# A Helical Minibinder Against a *Pseudomonas* M12A Peptidase Domain

The target is a Peptidase M12A domain-containing protein from *Pseudomonas*, a member of the astacin family of zinc-dependent peptidases. The binder is a minibinder of 71 residues. The structures described here are computed, and every statement about binding likewise comes from a structure prediction model, not from a laboratory test.

Target sequence: MQTPIFVRMKKPLNVQDSRAAAVKENARNVANTLPGRRQKRSVGYYSKFWKNGKTITISFMPGLRDDMKYDAERNIREWEPYVGLAFEFVESGGEIRIDMKGKDSWSTLGTDALLEKPDEPTLVIGIDHPNMVFRPHVLHEFGHALGLHHAHLHPQANIPWNRGKVYEYYSNVIGWSREQIDHNIFDLETDADIFLGNYDKYSIMHYSVENFLTDGDWHVGANTKLSDQDKININKIYPLR

Starting design: HISLEELMEEALKTNDEEAFEKLKEYYKYFKDMLDDLSDSDDDDYDRYFDIQKIAMKLRFVIYRYEKKQKQ

The predicted pose of the binder on its target:
């Protein structure tokens, strides 16, 4: 199958371990209320954001081309002006470990990276050679690495998916499990995602929505750069130091 | 003279093997164009993604035709 290379967010195997890692890294991940909100978070909700002011260590898995590693670093650093985090690229054993071998691009969400085995990647870009979509894949997956969910899962998106066609296409043509489809396409974000502002169809975290997968005449094009709202949202999460 | 969209609809509705083979030729053509564009230095994302959406739909129509043959 030589159709488009997809991006996705990896679901944790154990929710209790995921929550524990999130709390240990940043107590705000389980805060009951947020400034300016009338309602508490849903029962059991938690975010997976790194501690603000942290130096996140990033490494590459063995056997990757030097030019591809350089391009990945350059694109990852596009987030850096907007965050109170430091990105330190290390030779091995980073908290975020990047590979470029695979069919799809994917990343763990925020502190879920801490749950992956030390010799396994936490983030995969499914592109190991120069390719025009390499940059948007890196930007999208590192957004997940910083703790950002999919923008198309915002409750205000109101995307008129034809669910039958989506399951058929993604399971049979692309090869995703039903759980992967639900997690990446259908399961709406929680109250914490409302904290990030209004729905942004221009977000680097938004999937393209093809008309043949919707009811009626509805579509959203592919996004290839950080939107203004992406920059605002990530800065709210990680205020500049 | 029929559009590519009409050809896709006709191939599935009429179970027309000749129309289906033509759709596979179109799919290969657009896939080859995507490969050429992905190597380009000018980062023409609009053209790339316009062609990609056509290829995605063609791949889905081809899948549905093949599934129909197995029933």
């Amino acid at each position: 199958m030589q159709t488009p290379i997809f991006v996705r967010m990896k679901k944790p195997l154990n929710v209790q371990d995921s929550r524990a890692a999130a709390v240990k890294e940043n107590a705000r991940n389980v805060a009951n209320t947020l400034p300016g909100r009338r309602q508490k978070r849903s029962v059991g909700y938690y975010s997976k954001f790194w501690k603000n002011g942290k130096t996140i260590t990033i490494s590459f898995m063995p056997g990757l081309r030097d030019d591809m590693k350089y391009d990945a670093e350059r694109n990852i650093r596009e987030w850096e002006p907007y965050v109170g985090l430091a990105f330190e690229f290390v030779e091995s054993g980073g908290e975020i470990r990047i590979d470029m071998k695979g069919k799809d691009s994917w990343s763990t969400l925020g502190t879920d990276a801490l749950l992956e085995k030390p010799d396994e990647p936490t983030l995969v870009i499914g592109i190991d050679h120069p390719n025009m979509v390499f940059r948007p894949h890196v930007l999208h997956e590192f957004g997940h690495a910083l703790g950002l969910h999919h923008a198309h899962l915002h409750p205000q998106a109101n995307i008129p998916w034809n669910r039958g066609k989506v399951y058929e296409y993604y399971s049979n043509v692309i090869g995703w499990s039903r759980e992967q489809i639900d997690h990446n396409i259908f399961d709406l974000e929680t109250d914490a995602d409302i904290f990030l502002g209004n729905y942004d169809k221009y977000s680097i975290m938004h999937y393209s929505v093809e008309n043949f997968l919707t009811d009626g005449d509805w579509h959203v094009g592919a996004n290839t750069k950080l939107s203004d709202q992406d920059k605002i949202n990530i800065n709210k999460i990680y205020p500049l130091r | 003279h029929i559009s590519l969209e009409e050809l896709m609809e006709e191939a599935l509705k009429t179970n027309d093997e000749e129309a289906f083979e033509k759709l596979k030729e179109y799919y290969k053509y657009f896939k080859d164009m995507l490969d050429d564009l992905s190597d380009s230095d000018d980062d023409d994302y609009d053209r790339y993604f316009d062609i990609q959406k056509i290829a995605m739909k063609l791949r889905f129509v081809i899948y549905r035709y093949e599934k129909k043959q197995k029933q």

In the starting model, the binder meets the target through its second and third helices and the acidic loop between them. On helix 2, K31 packs against the target's Q2, and S38 pairs backbone to backbone with the target's M132. Helix 3 supplies most of the interface. Its first part, with Y45, Y48 and F49, covers target residues M132, V133, P136, A222 and T224. Further along, M56, K57 and F60 face a patch containing Y169 and F212, while Q52 and M56 touch P4. Toward the end, Y63, R64 and K67 gather around E168 and N172, with R64 and K67 forming salt bridges to E168.

Each step below applies two mutations to the current lead, which is the starting design at first. A variant replaces the lead only if it comes out ahead in the prediction.

## Step 1: Y27F and R59K

Y27, on helix 2, only grazes the target's M1 and Q2. R59, on helix 3, packs on M1 and V173. The mutations remove a hydroxyl from the first residue and exchange one positive side chain for another at the second.

Predicted affinity is essentially unchanged, and the starting design remains the current lead. F27 has no steady contact with the target, while K59 keeps V173 but gives up M1. The likely reason is that both changes are conservative and affect contacts of little weight.

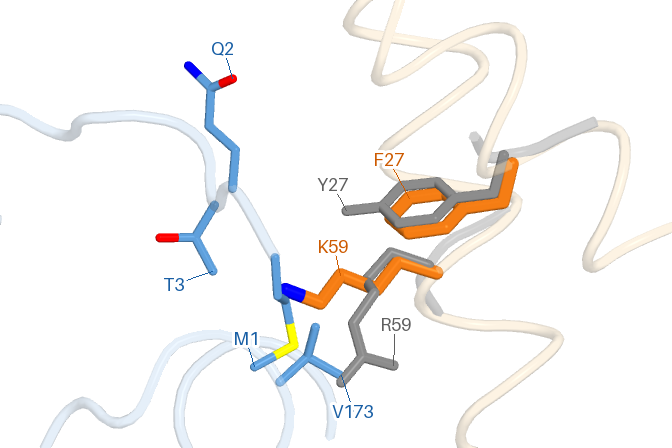
Close-up of Y27F and R59K with target residues M1, Q2, T3 and V173; the old side chains are gray, the new ones orange and the target's residues blue. Dashes in these pictures mark polar contacts in a single prediction; the description keeps to bonds found in a majority of the models.

## Step 2: D43E and F49R

D43 lies in the loop and brushes against the target's M132. F49 is on helix 3, where its ring packs on V133, A222 and T224. D43E lengthens an acidic side chain; F49R replaces an aromatic ring with a positive charge.

The pair is computed to be strongly unfavorable, and neither mutation is kept. The model settles on no reliable arrangement for this variant, so its new contacts cannot be read. Placing a charge against the apolar side chains of V133 and A222 is a plausible cause, though the two mutations are not separated.

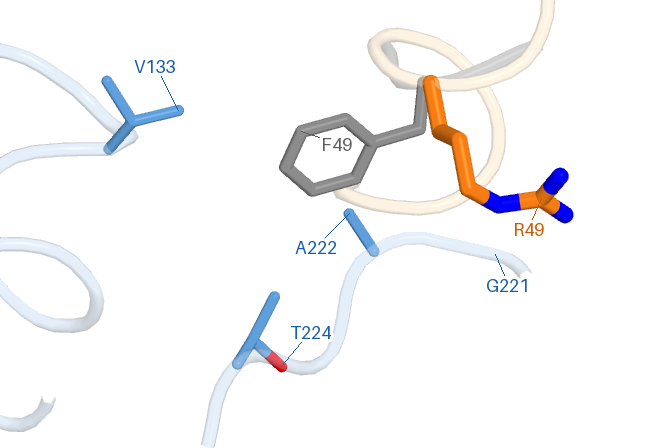
Close-up of F49R with target residues V133, G221, A222 and T224.

## Step 3: M56W and F60L

Both positions are on helix 3. M56 packs on the target's P4, Y169, E210 and F212, and F60 on K165, E168, Y169 and F212. One mutation brings in a larger aromatic side chain, and the other removes an aromatic ring.

Predicted binding is far weaker, so the lead stands. Again the model offers no dependable pose from which to read contacts. The two residues share Y169 and F212, and changing the size of both side chains at once may disturb the fit there; which matters more remains open.

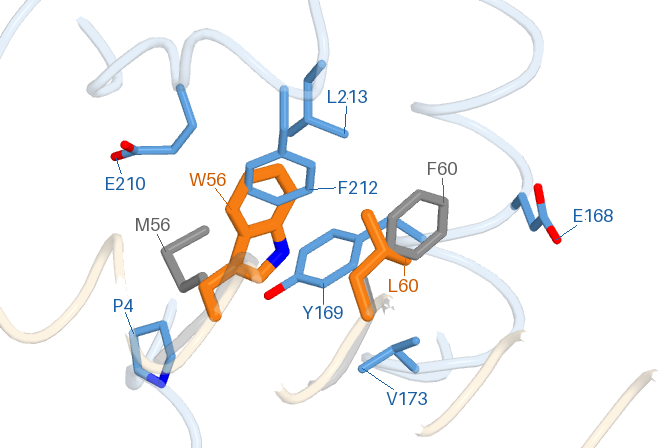
Close-up of M56W and F60L, with the variant laid onto the earlier design's pose, and target residues P4, E168, Y169, V173, E210, F212 and L213.

## Step 4: S38M and F49L

S38, near the end of helix 2, contributes a backbone-to-backbone hydrogen bond with the target's M132. F49 still packs on V133, A222 and T224. The mutations give position 38 a long, flexible apolar side chain and make position 49 aliphatic.

This variant falls far behind the current lead in the prediction and is set aside. No trustworthy placement emerges, so the contacts cannot show which mutation does the damage. Loss of the aromatic ring at position 49 is one possible contributor.

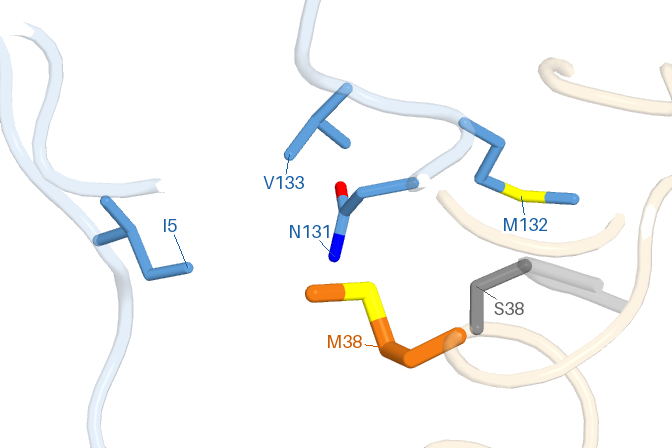
Close-up of S38M with target residues I5, N131, M132 and V133.

## Step 5: S38I and R59Q

Position 38 is tried again, this time with a branched apolar side chain in place of the serine that bonds to M132 through its backbone. R59, which packs on the target's M1 and V173, becomes a neutral, polar glutamine.

The combination comes out ahead in the prediction, and both mutations are carried forward. I38 keeps the backbone hydrogen bond and adds packing on N131 and V133. Q59 retains V173 and gains a hydrogen bond to Y169, while nearby K31 now packs on M1. The added apolar contact with V133 probably helps, but the share due to each mutation is unknown.

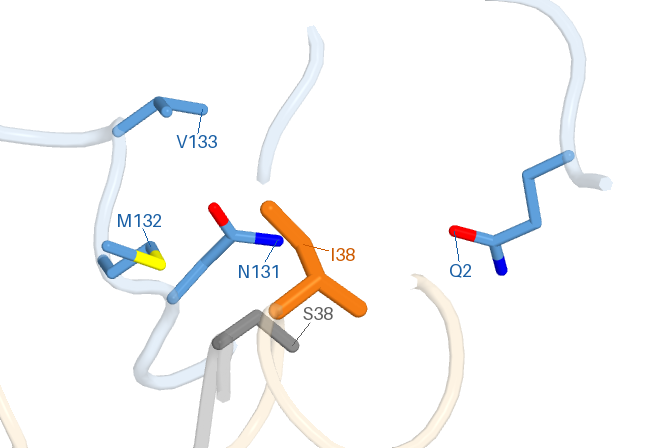
Close-up of S38I with target residues Q2, N131, M132 and V133.

## Step 6: L34F and L37F

Two helix 2 leucines become phenylalanines. In the current lead, L34 packs on the target's M1, whereas L37 makes only marginal contact with M132.

Predicted affinity is much lower, and the leucines stay. F34 loses M1 and merely skims Q2, F37 now packs on M132, and K53 gains packing on E210. This modest exchange does not explain so large a drop.

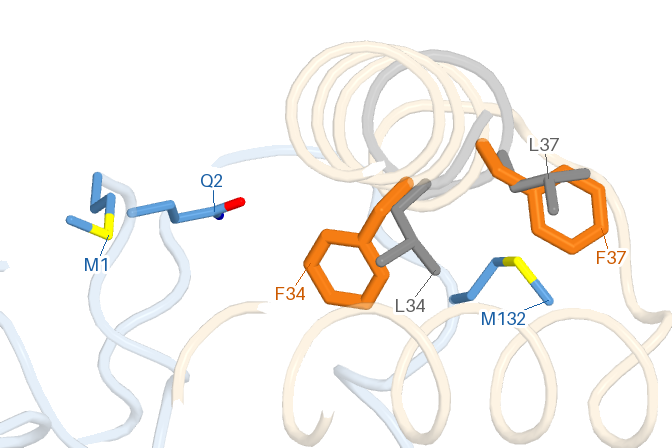
Close-up of L34F and L37F with target residues M1, Q2 and M132.

## Step 7: Y27W and R64Y

Y27 touches the target's M1 lightly. R64, on helix 3, both packs on E168 and forms a salt bridge with it. The mutations enlarge the first aromatic side chain and replace the second residue's positive charge with a neutral ring.

The double mutant is computed to be unfavorable, by a clear but not extreme margin, and the lead is unchanged. W27 packs on M1, though L34 loses its own contact there. Y64 still packs on E168 and hydrogen-bonds to it, as Y63 now does too. The missing salt bridge is the likeliest cost, since E168 is negatively charged.

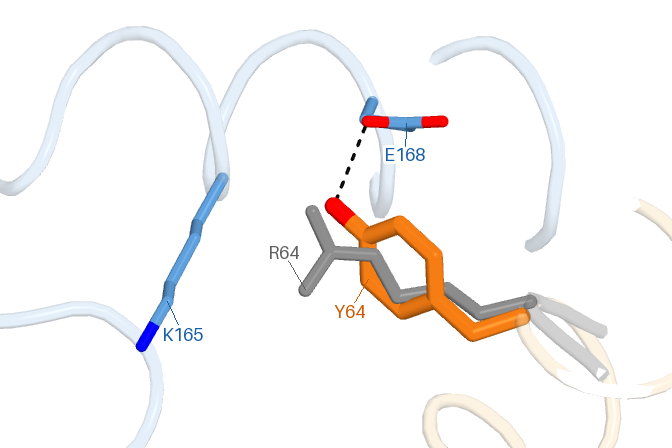
Close-up of R64Y with target residues K165 and E168.

## Step 8: F49V and Y63K

F49 packs on the target's V133, A222 and T224. Y63, farther along helix 3, packs on E168, N172 and V173 and hydrogen-bonds to N172. Each mutation removes an aromatic ring, leaving a small aliphatic side chain at 49 and a positive one at 63.

Predicted binding is far weaker, and neither mutation is adopted. V49 has only a faint contact with A222. K63 keeps its packing on N172 and V173 but not on E168, and its hydrogen bond is gone; K67 gains one to N172. Elsewhere, L34 loses M1, Y45 loses its bond to the backbone of M132, and Q59 loses Y169. The smaller side chain at 49 probably leaves the surface poorly filled, although Y63K may contribute as well.

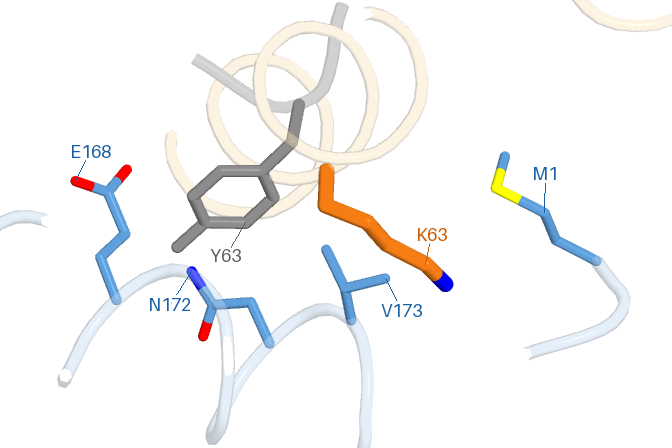
Close-up of Y63K with target residues M1, E168, N172 and V173.

## Step 9: Q59W and Y63Q

In the current lead, Q59 hydrogen-bonds to the target's Y169 and packs on V173, while Y63 has the contacts with E168, N172 and V173 described above. The mutations place a bulky aromatic at 59 and remove one at 63.

This pair ends up far behind in the prediction, so Q59 and Y63 remain. W59 packs on E168, Y169, N172 and V173, taking over much of the surface that Y63 held, while Q63 is left with a slight touch on E168. The whole pose shifts: F49 loses V133, I38 loses N131 packing and R64 loses its packing on E168, against a few new contacts. The tryptophan's bulk may drive the shift, but the mutations are not tested apart.

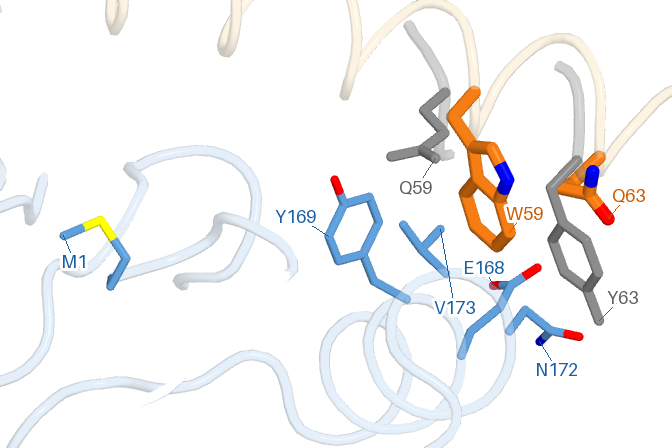
Close-up of Q59W and Y63Q with target residues M1, E168, Y169, N172 and V173.

## Step 10: Y27Q and F49L

Y27 grazes the target's M1, and F49 packs on V133, A222 and T224. Position 27 receives a polar side chain, and position 49 receives leucine against the updated lead.

Predicted affinity is much lower, and the lead persists. Q27 has no steady contact, and L49 holds only A222. L34 and R64 also lose packing, on M1 and E168 respectively, while K53 gains some on E210. Leucine seems unable to replace the aromatic ring's reach across V133 and T224.

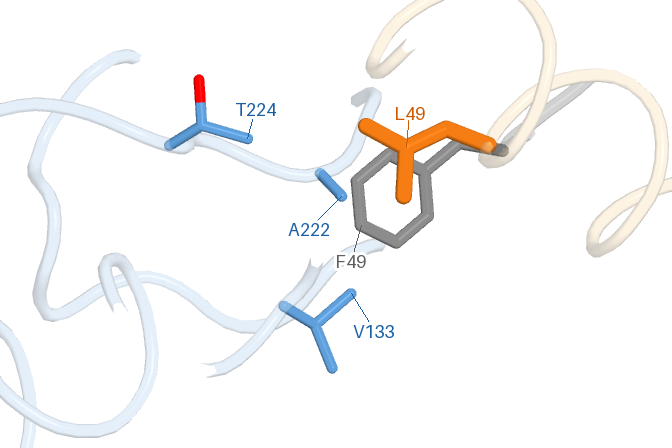
Close-up of F49L with target residues V133, A222 and T224.

## Step 11: I38Y and D44L

I38 packs on the target's N131 and V133 and keeps the backbone hydrogen bond with M132. D44, in the loop, scarcely meets M132. Here the first becomes a large aromatic and the second an apolar residue.

The outcome is computed to be strongly unfavorable, and both mutations are dropped. Y38 packs on H129 and N131 but loses V133 and the backbone bond; L44 touches M132 as lightly as before. Tyrosine is probably too large for the place isoleucine occupies, though a contribution from D44L cannot be excluded.

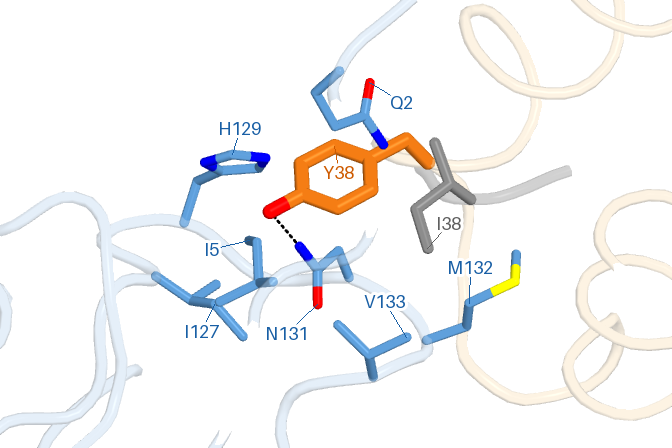
Close-up of I38Y with target residues Q2, I5, I127, H129, N131, M132 and V133.

## Step 12: D44S and Y45I

D44 has its slight contact with the target's M132. Y45, at the start of helix 3, hydrogen-bonds to the backbone of M132 and packs on M132, P136 and T224. Serine removes a charge at 44, and isoleucine makes position 45 purely apolar.

The prediction scores no real difference, and the current lead is retained. S44 behaves much like D44. I45 packs on M132 and T224 without P136 or the hydrogen bond. Apolar packing may compensate for the lost polar contact.

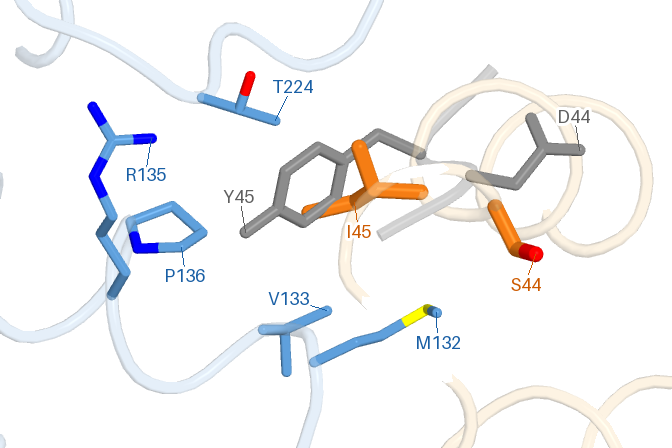
Close-up of D44S and Y45I with target residues M132, V133, R135, P136 and T224.

## Step 13: D44A and M56Q

D44 again contributes only a light touch on the target's M132. M56 packs on Y169, E210 and F212. The mutations shorten the loop residue and turn the helix 3 methionine into a polar side chain of similar length.

Predicted binding is far weaker, leaving the lead as it was. A44 makes the same faint contact as D44, whereas Q56 keeps only F212, and Q59 loses its hydrogen bond to Y169. A polar side chain probably suits the aromatic surface of Y169 and F212 less well than methionine.

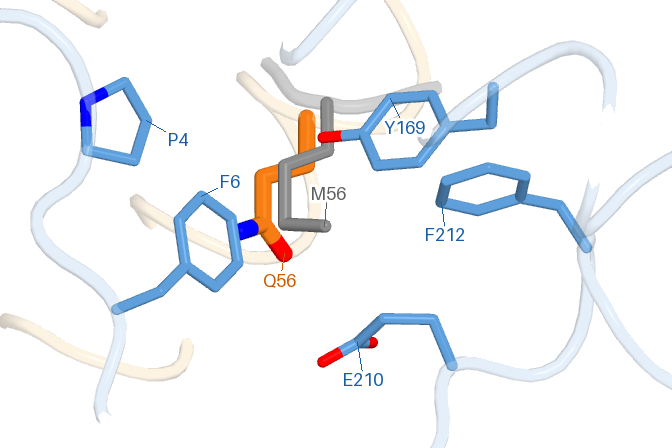
Close-up of M56Q with target residues P4, F6, Y169, E210 and F212.

## Step 14: Y45I and F49Y

Y45I returns with a different partner. Y45 has its hydrogen bond to the backbone of the target's M132 and its packing on M132, P136 and T224; F49 covers V133, A222 and T224. F49Y keeps the ring and adds a hydroxyl.

Predicted affinity is higher, and I45 and Y49 both enter the current lead. I45 now packs on M132, V133, P136 and T224, and Y49 keeps all three of its predecessor's contacts. The packing of L34 on M1 and of R64 on E168 is lost, evidently without decisive harm. Broader apolar packing at 45 alongside a retained aromatic at 49 is a reasonable explanation for the pair.

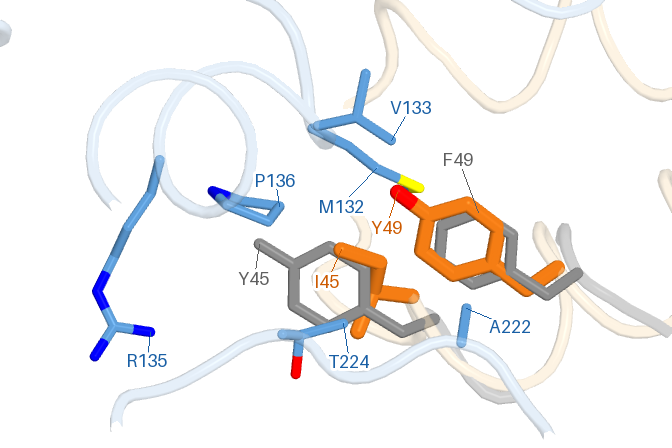
Close-up of Y45I and F49Y with target residues M132, V133, R135, P136, A222 and T224.

## Step 15: D43F and K53S

D43 has no steady contact with the target in the current lead, and K53, on helix 3, just reaches E210. The mutations put an aromatic in the loop and a small polar residue on the helix.

The double mutant is computed to be favorable, and both changes join the lead. F43 packs on M132, and S53 forms a hydrogen bond to E210. Apolar contact with M132 likely accounts for part of the gain, but the two effects are not isolated.

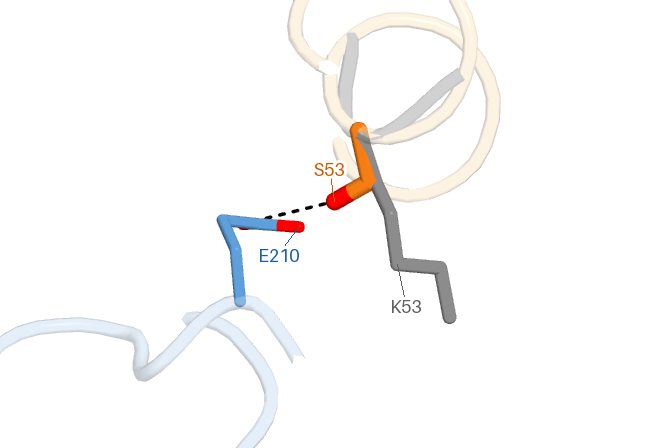
Close-up of K53S with target residue E210.

## Step 16: D39N and I45N

D39, in the loop, hydrogen-bonds to the target's H129. I45 packs on M132, V133, P136 and T224. Both residues become asparagine, which removes a charge at 39 and an apolar side chain at 45.

Predicted binding is weaker, and the lead keeps D39 and I45. N39 preserves the hydrogen bond to H129. N45 bonds to the backbone of M132 but packs only on T224. The loss of apolar packing at 45 is the probable reason.

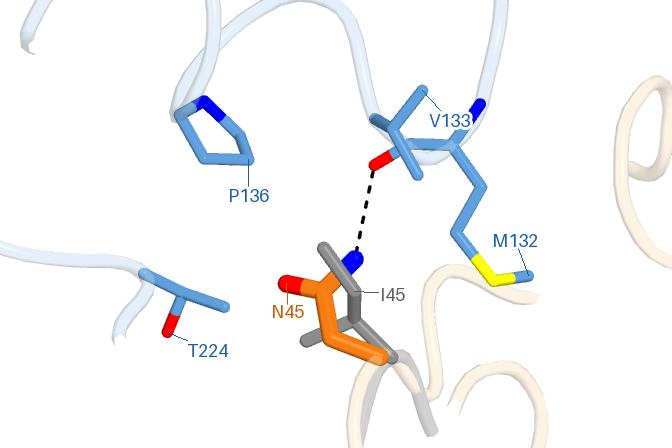
Close-up of I45N with target residues M132, V133, P136 and T224.

## The final design

The last lead, from step 15, is the best design overall. It carries S38I, D43F, Y45I, F49Y, K53S and R59Q, and its predicted affinity is far higher than that of the starting design.

Final design: HISLEELMEEALKTNDEEAFEKLKEYYKYFKDMLDDLIDSDDFDIDRYYDIQSIAMKLQFVIYRYEKKQKQ

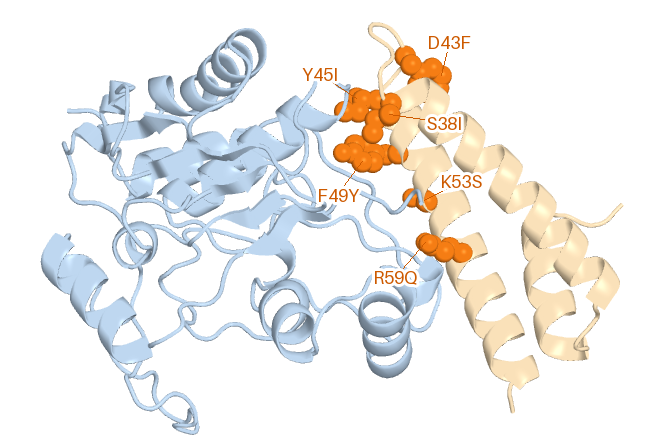
The whole final complex, with the target pale blue, the binder pale orange and the side chains that differ from the start shown as orange spheres.

## What this target wants from a binder

The predictions favor a mostly apolar contact around the target's M132, V133, P136, A222 and T224. Position 49 is the clearest case: phenylalanine and tyrosine serve well, while every variant with arginine, leucine or valine there fares much worse, albeit always with a second mutation. At 45, isoleucine is at least as acceptable as tyrosine, and asparagine looks poor. Isoleucine suits 38, where methionine and tyrosine appear in much weaker variants. Phenylalanine at 43 adds contact with M132.

Around the target's Y169 and F212, the predictions favor keeping M56 and F60, since tryptophan or glutamine at 56 and leucine at 60 occur only in much weaker pairs. Near E168 and N172, they favor an aromatic residue at 63 and a positive charge at 64. Position 59 accepts arginine, lysine or glutamine, but a tryptophan there accompanies a shifted pose. Serine at 53 can hydrogen-bond to E210.

What to avoid, then, is charge or lost aromatic bulk at 49, polar replacements at 45 and 56, and oversized side chains at 38 and 59. Because mutations always arrive in pairs, most of these lessons remain inferences, and testing the changes singly would sharpen them.